The target is an AtuA-like ferredoxin-fold domain-containing protein from Burkholderiaceae, and the sequence here may cover just one domain of it.

Target sequence: MEHPLTLKDIALARSGDKGDKVNIGLFAKDAPAFETIRSKVTTTTLKRHFELMPWTDIEVYEVGNIMALNIILSGALPGGGPQSLRVDNLAKTMASALLRMRIS

The site takes in strand residues R14 to K18, K21, N23, F27, A28, V63, N70 and I72, along with loop residues K29, N65, I66 and M67. The binder is a 66-residue minibinder that meets it with helices 1 and 3.

Starting design: MSEYIRISRELFILLMEMFTGGSKSKEYYERRLAKIKQEMENLGVSPEKIEELENKYAIVLYEANN

The predicted pose of the binder on its target:
Amino acid sequence: MEHPLTLKDIALARSGDKGDKVNIGLFAKDAPAFETIRSKVTTTTLKRHFELMPWTDIEVYEVGNIMALNIILSGALPGGGPQSLRVDNLAKTMASALLRMRIS
Amino acid sequence: MSEYIRISRELFILLMEMFTGGSKSKEYYERRLAKIKQEMENLGVSPEKIEELENKYAIVLYEANN
């Protein structure tokens, strides 16, 4: 069984959180990969990819000198429960979920 | 991928952790920052360029989160 081409094949991701926001750094493996993520990873495609998760807005910022995008999901960390544990798990889950976005 | 891009990414990631309210102590982050800056200097990156990169990443992270 063949696996579809996803962001994991061309990039790495690192997550962080502040308040109700999740930050995801998406780091292209090389220059051709960076051109691919610049064209395919947009607020529109991200909103579609994350449509079943909580968020109020999604933003994308380019950090071209390191071939990266910084992605912000606002409203992704609602209150309640043990905040530190839930926040750590959710942010790591969202970075992994991002890397599963199909690009083919 | 060049060592310059690798270490510059590490700087961005560290600043992201610091900006997003990482749980580690101030001393932990200062030690990591000093180590990253030392690696950059070992690669021949000037102190002025290091400060420029710090400021660039701080601005990007501030705009993204405010």
């Amino acid at each position: 069984m063949e696996h579809p081409l996803t962001l994991k094949d061309i990039a790495l991701a690192r997550s962080g959180d502040k308040g109700d926001k999740v930050n995801i750094g998406l780091f292209a493996k090389d220059a051709p990969a960076f051109e691919t993520i610049r064209s395919k990873v947009t607020t529109t495609t991200l909103k579609r990819h994350f449509e079943l998760m909580p968020w109020t807005d999604i933003e994308v910022y380019e950090v071209g000198n390191i071939m990266a995008l910084n992605i912000i999901l606002s409203g992704a960390l609602p209150g309640g429960g043990p905040q530190s544990l839930r926040v750590d798990n959710l942010a790591k889950t969202m970075a992994s979920a991002l890397l599963r976005m199909r690009i083919s | 991928m060049s060592e310059y891009i690798r270490i510059s990414r590490e700087l961005f990631i560290l600043l992201m952790e610091m900006f997003t309210g990482g749980s580690k102590s101030k001393e932990y982050y200062e030690r990591r920052l000093a180590k990253i800056k030392q690696e950059m200097e070992n690669l021949g990156v000037s102190p002025e360029k290091i400060e420029e990169l710090e400021n660039k990443y701080a601005i990007v992270l501030y705009e993204a989160n405010n």

All structures and binding effects here are model predictions, and none is an experimental measurement.

## Step 1: S8→I/F12→H

Both mutations are in binder helix 1. S8 grazes target N65 and I66, while F12 sits against target F27, V63, I66 and N70. The predictions suggest that this variant binds much less strongly than the starting design, and they give it no reliable placement. A polar histidine probably suits that largely hydrophobic patch poorly, though I8 may share the blame.

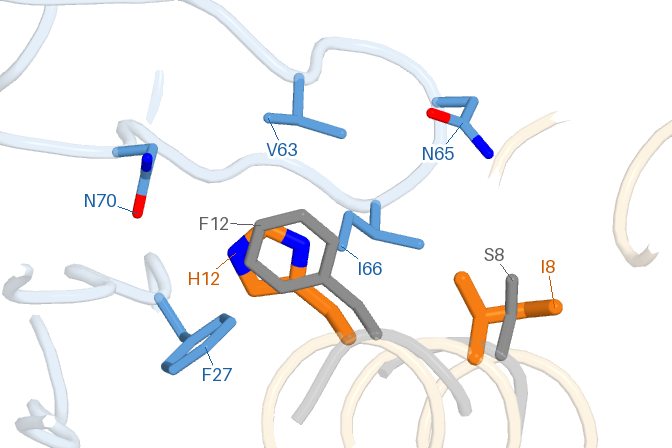
F12→H/S8→I overlaid on the earlier pose near target F27, V63, N65, I66 and N70, with old side chains gray, new ones orange and target residues blue. In every panel, a dashed line is a polar contact in that particular model; the text counts only contacts that most of the models share.

## Step 2: R9→H/E17→W

In helix 1, R9 lies against target F27 and I66 and hydrogen bonds to the backbone of A28, I66 and M67. Binder E17 forms a salt bridge with target R14. Introducing R9→H/E17→W is predicted to lower binding sharply, with no dependable binding geometry. Histidine probably cannot reproduce arginine's reach and hydrogen bonds, and tryptophan cannot form a salt bridge. Either loss could contribute.

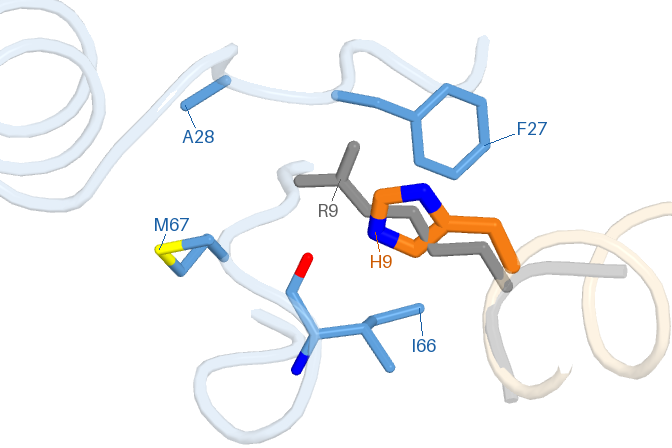
R9→H overlaid on the earlier pose, with target F27, A28, I66 and M67.

## Step 3: N65→Q

Binder N65, near the end of helix 3, hydrogen bonds to target N23. On the predictions, N65→Q seems to help binding. Q65 gives up that bond and only brushes target K18 and K21, while binder V60 gains contact with target N70. The longer amide may let helix 3 settle more comfortably. This variant becomes the best design so far.

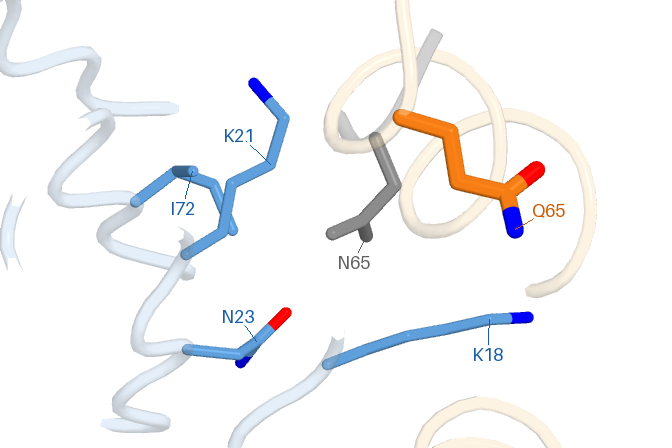
N65→Q with target K18, K21, N23 and I72.

## Step 4: E17→D

In the best design so far, binder E17 has no persistent contact with the target. Following E17→D, predicted binding is essentially unaltered. The shorter acid makes no lasting contact either, which probably explains the indifference. E17 stays.

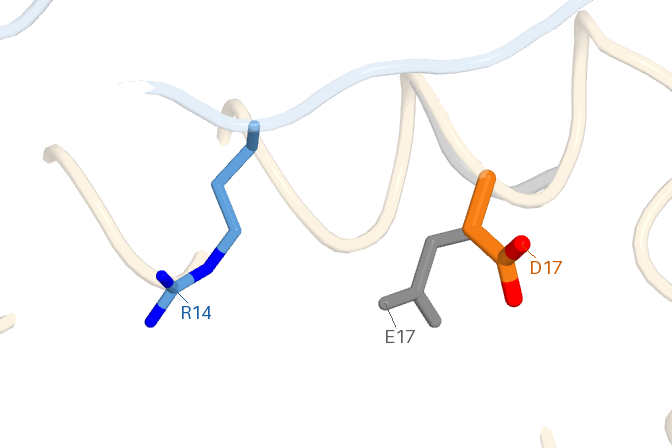
E17→D with target R14.

## Step 5: K56→E/L61→H

In helix 3, K56 lightly touches target V63 and N65, and L61 lightly touches target N23 and N70. The pair improves predicted affinity for the target. E56 hydrogen bonds to target N65, while H61 keeps the leucine's faint contacts. Binder M16 also gains contact with target S15, and binder Y57 with target N65. A carboxylate is a good partner for an asparagine amide, so the new bond is a plausible cause, but neither mutation is tested alone. Both are carried forward.

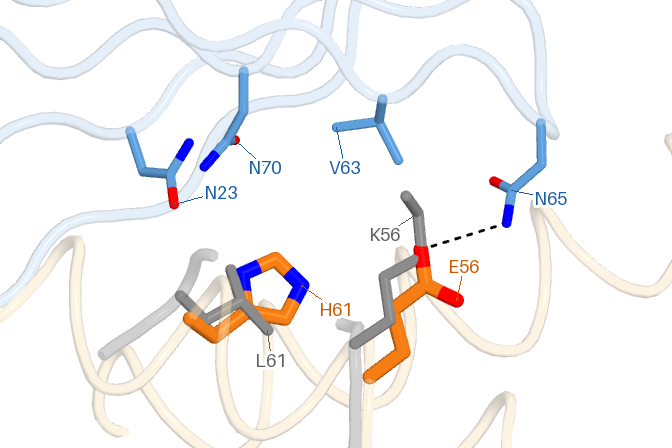
K56→E/L61→H with target N23, V63, N65 and N70.

## Step 6: E56→H/Q65→E

Binder E56 holds the hydrogen bond to target N65, and binder Q65 skims target K18, K21, N23 and I72. This variant appears, in the model, to bind less strongly than the best design so far. H56 only grazes target N65, and binder I5 and Y57 lose their close contacts with target I66 and N65, respectively. E65 rests against target K18, which also gains a hydrogen bond from the backbone of binder F19. The losses around the target loop may outweigh these gains. Neither mutation is kept.

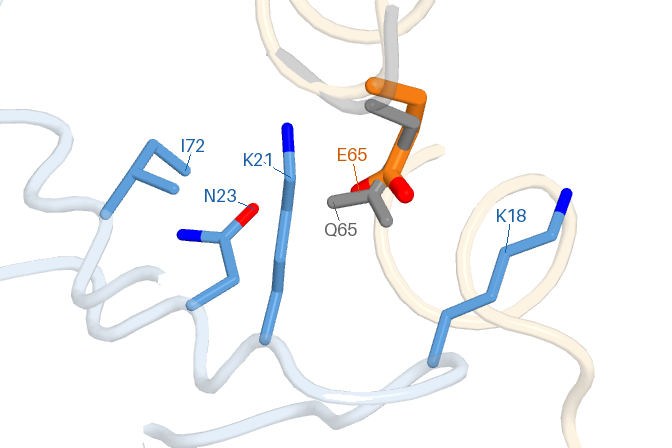
Q65→E with target K18, K21, N23 and I72.

## Step 7: S8→A/M16→K

In helix 1, S8 just reaches target I66, and M16 nestles against target R14, S15 and N23. Introducing S8→A/M16→K is expected to lower binding greatly, and the model finds no convincing placement. The lysine is the likelier cause, since it puts a positive charge beside target R14 in place of a neutral, flexible side chain. The pair is dropped.

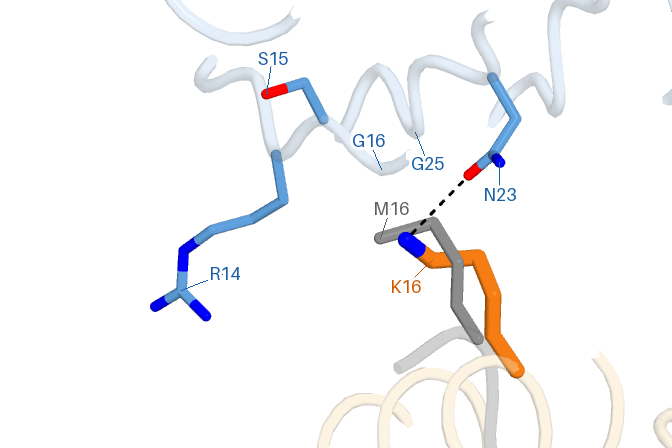
M16→K with target R14, S15, G16, N23 and G25.

## Step 8: Q65→F

Binder Q65 makes only glancing contact with target K18, K21, N23 and I72. In the prediction, Q65→F seems to hurt binding. The ring lies against target D17, K18, K21 and N23, and the backbone of binder F19 hydrogen bonds to K18, but binder M16 loses contact with target R14. Covering charged and polar groups with a hydrophobic ring may cost more than the added contact returns. Q65 stays.

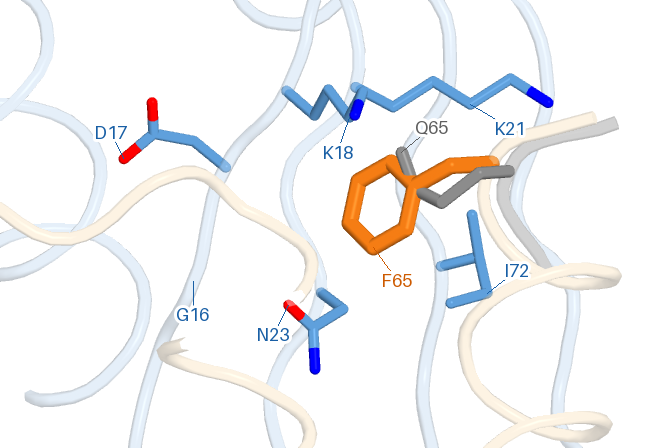
Q65→F with target G16, D17, K18, K21, N23 and I72.

## Step 9: V60→I

V60, in binder helix 3, is now only in slight contact with target N70. Following V60→I, predicted binding is enhanced. I60 fits against target V63, so the extra carbon probably extends the hydrophobic contact around a residue that binder F12 and Y57 also meet. The mutation joins the best design so far.

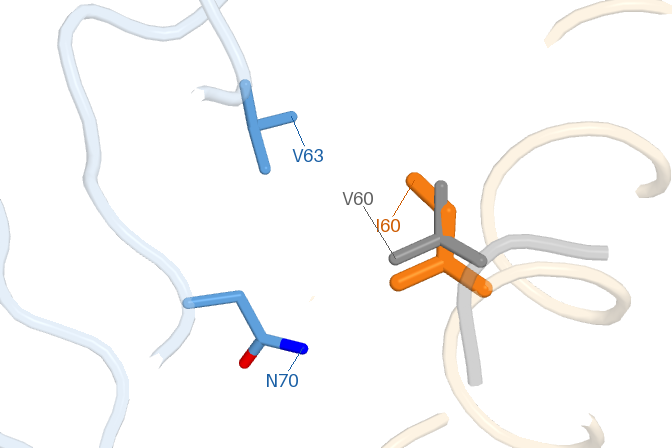
V60→I with target V63 and N70.

## Step 10: T20→S

Binder T20, in helix 1, rests on target G16 and D17. T20→S weakens computed affinity for the target. S20 stays against G16 and hydrogen bonds to the backbone of D17, but no longer fits closely against that residue. Threonine's methyl group seems to be worth more than the new bond, and T20 is retained.

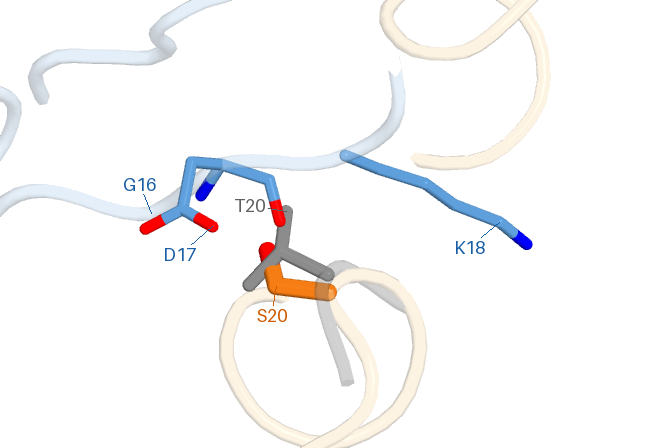
T20→S with target G16, D17 and K18.

## Step 11: T20→A

The same threonine, lying against target G16 and D17, now becomes alanine. It seems from the prediction that this variant binds less strongly than the best design so far. A20 only brushes target D17 and K18. Together with the serine result, this suggests that smaller side chains leave the space over target G16 underfilled. T20 stays.

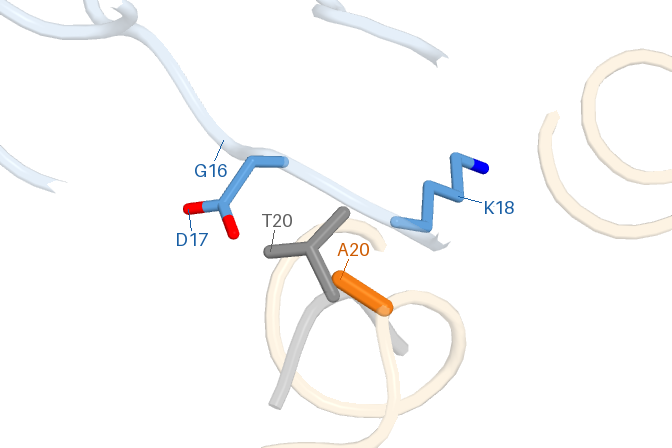
T20→A with target G16, D17 and K18.

## Step 12: Q65→W

At the end of helix 3, Q65 lightly touches target K18, K21 and N23. Introducing Q65→W is predicted to lower binding by a large margin. W65 presses against those residues and target D17, and the backbones of binder F19 and A64 gain hydrogen bonds to K18 and K21, respectively. The added contacts do not explain the drop. As with phenylalanine, a bulky ring may shield polar groups from water without compensating them. The mutation is discarded.

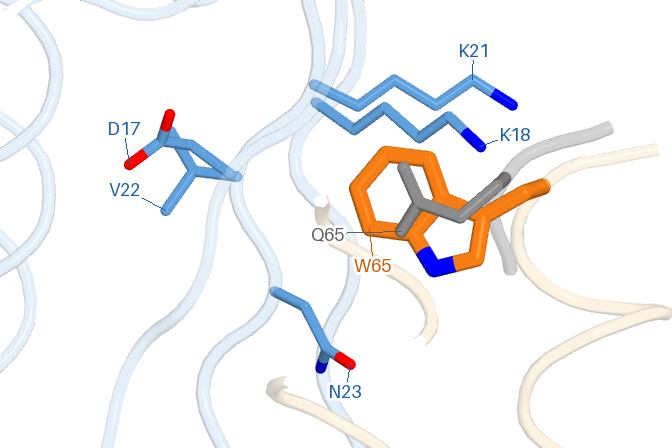
Q65→W with target D17, K18, K21, V22 and N23.

## Step 13: M1→P/S8→A

M1, in the binder's N-terminal loop, leans on target M67, and S8 in helix 1 grazes target I66. Going by the model, M1→P/S8→A seems to help binding. P1 just reaches target K29 and M67, A8 still grazes I66, and binder Y57 gains contact with I66. Alanine may steady the helix and proline may stiffen the terminus, but their effects cannot be separated. That A8 is tolerated here points further to M16→K as the trouble in step 7. Both mutations are carried forward.

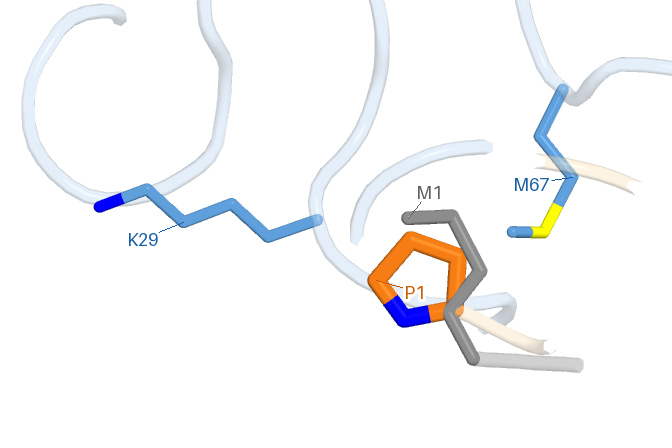
M1→P with target K29 and M67.

## Step 14: R9→P/I60→M

Binder R9 lies against target F27 and I66 and hydrogen bonds to the backbone of A28, I66 and M67, while binder I60 meets target V63. Following R9→P/I60→M, predicted binding is greatly reduced, and no trustworthy pose emerges. Proline cannot donate those bonds and tends to break helices, making it the main suspect, although M60 is not tested separately. Neither is kept.

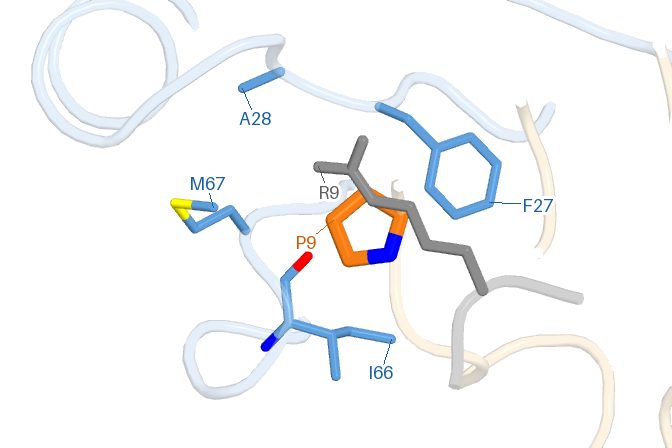
R9→P with target F27, A28, I66 and M67.

## Step 15: E17→D/F19→E

In helix 1, E17 has no lasting target contact and F19 skims target K18. The pair weakens modelled affinity. Even so, binder D17 forms a salt bridge with target R14, and the backbone of E19 hydrogen bonds to target K18. These contacts do not account for the decline. Since E17→D alone is neutral in step 4, F19→E is the likelier cause, perhaps because the ring supports the binder's own fold. Both mutations are dropped.

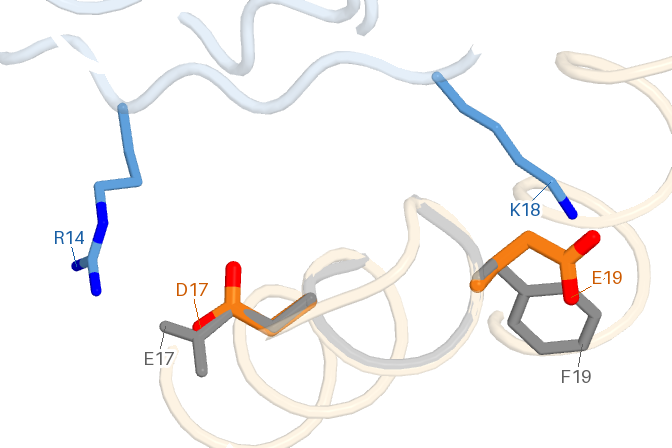
F19→E/E17→D with target R14 and K18.

## Step 16: Q65→F

This mutation returns on a design that now carries P1, A8 and I60, with Q65 still brushing target K18, K21 and N23. The variant appears, as modelled, to bind less strongly than the best design so far. F65 again covers target D17, K18, K21 and N23. Binder M16 gains contact with target G16, binder E17 a salt bridge with R14, and the backbone of binder A64 a hydrogen bond to K21, while binder Y57 loses target I66. The repeated result suggests a mismatch between the ring and this polar patch. Q65 stays.

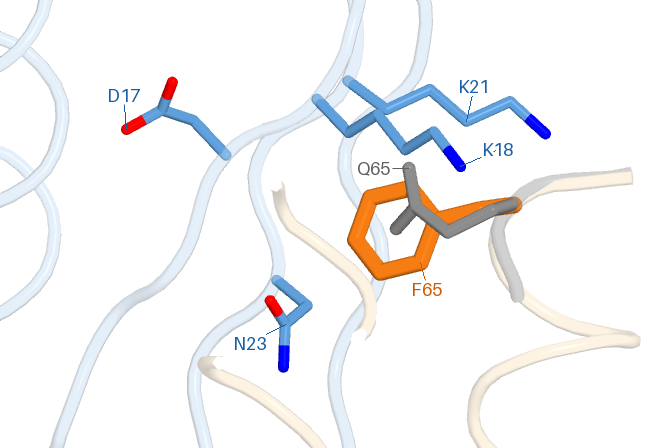
Q65→F with target D17, K18, K21 and N23.

## Step 17: G22→K

Binder G22, in the loop after helix 1, makes no consistent contact with the target. Introducing G22→K is predicted to leave binding about the same. K22 forms a salt bridge with target D17, but such a pair at the edge of an interface probably gains little over contact with water. G22 is retained.

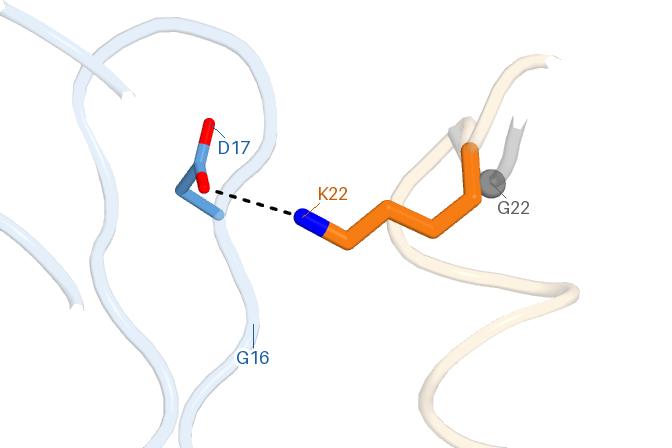
G22→K with target G16 and D17.

## The final design

The best design overall comes from step 13 and carries M1→P/S8→A/K56→E/V60→I/L61→H/N65→Q. It is predicted to bind far better than the starting design, with a confidently modelled interface.

Final sequence: PSEYIRIARELFILLMEMFTGGSKSKEYYERRLAKIKQEMENLGVSPEKIEELENEYAIIHYEAQN

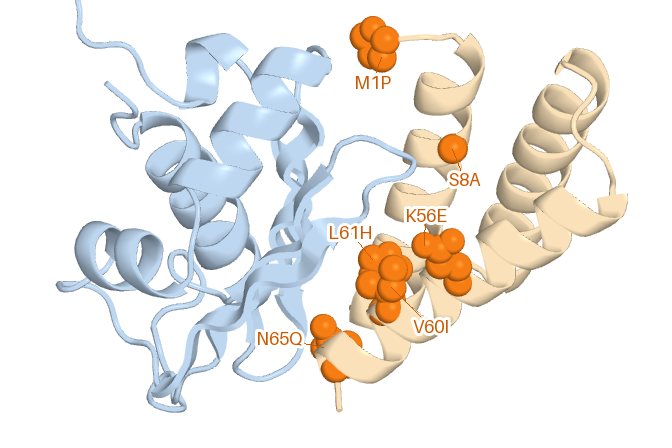
The final complex, with the target pale blue, the binder pale orange and side chains that differ from the start as orange spheres.

## What this target wants

The predictions favor hydrophobic side chains over target F27, V63 and I66, supplied by binder I5, F12, I13, Y57 and I60, with isoleucine preferred to valine at 60. They also favor keeping R9 for its hydrogen bonds to the target backbone, a neutral M16 beside target R14, and T20 against target G16 and D17. Target N65 takes hydrogen bonds from binder E56 and Y57. The support for R9, F12, M16 and E56 comes from paired mutations, so it is less direct.

At binder position 65, the predictions prefer glutamine to asparagine and disfavor aromatic rings, despite their added contact. They also argue against shrinking T20 and, less directly, against proline within helix 1, lysine at 16 and glutamate at 19. New salt bridges from binder positions 17 and 22 come with no predicted gain.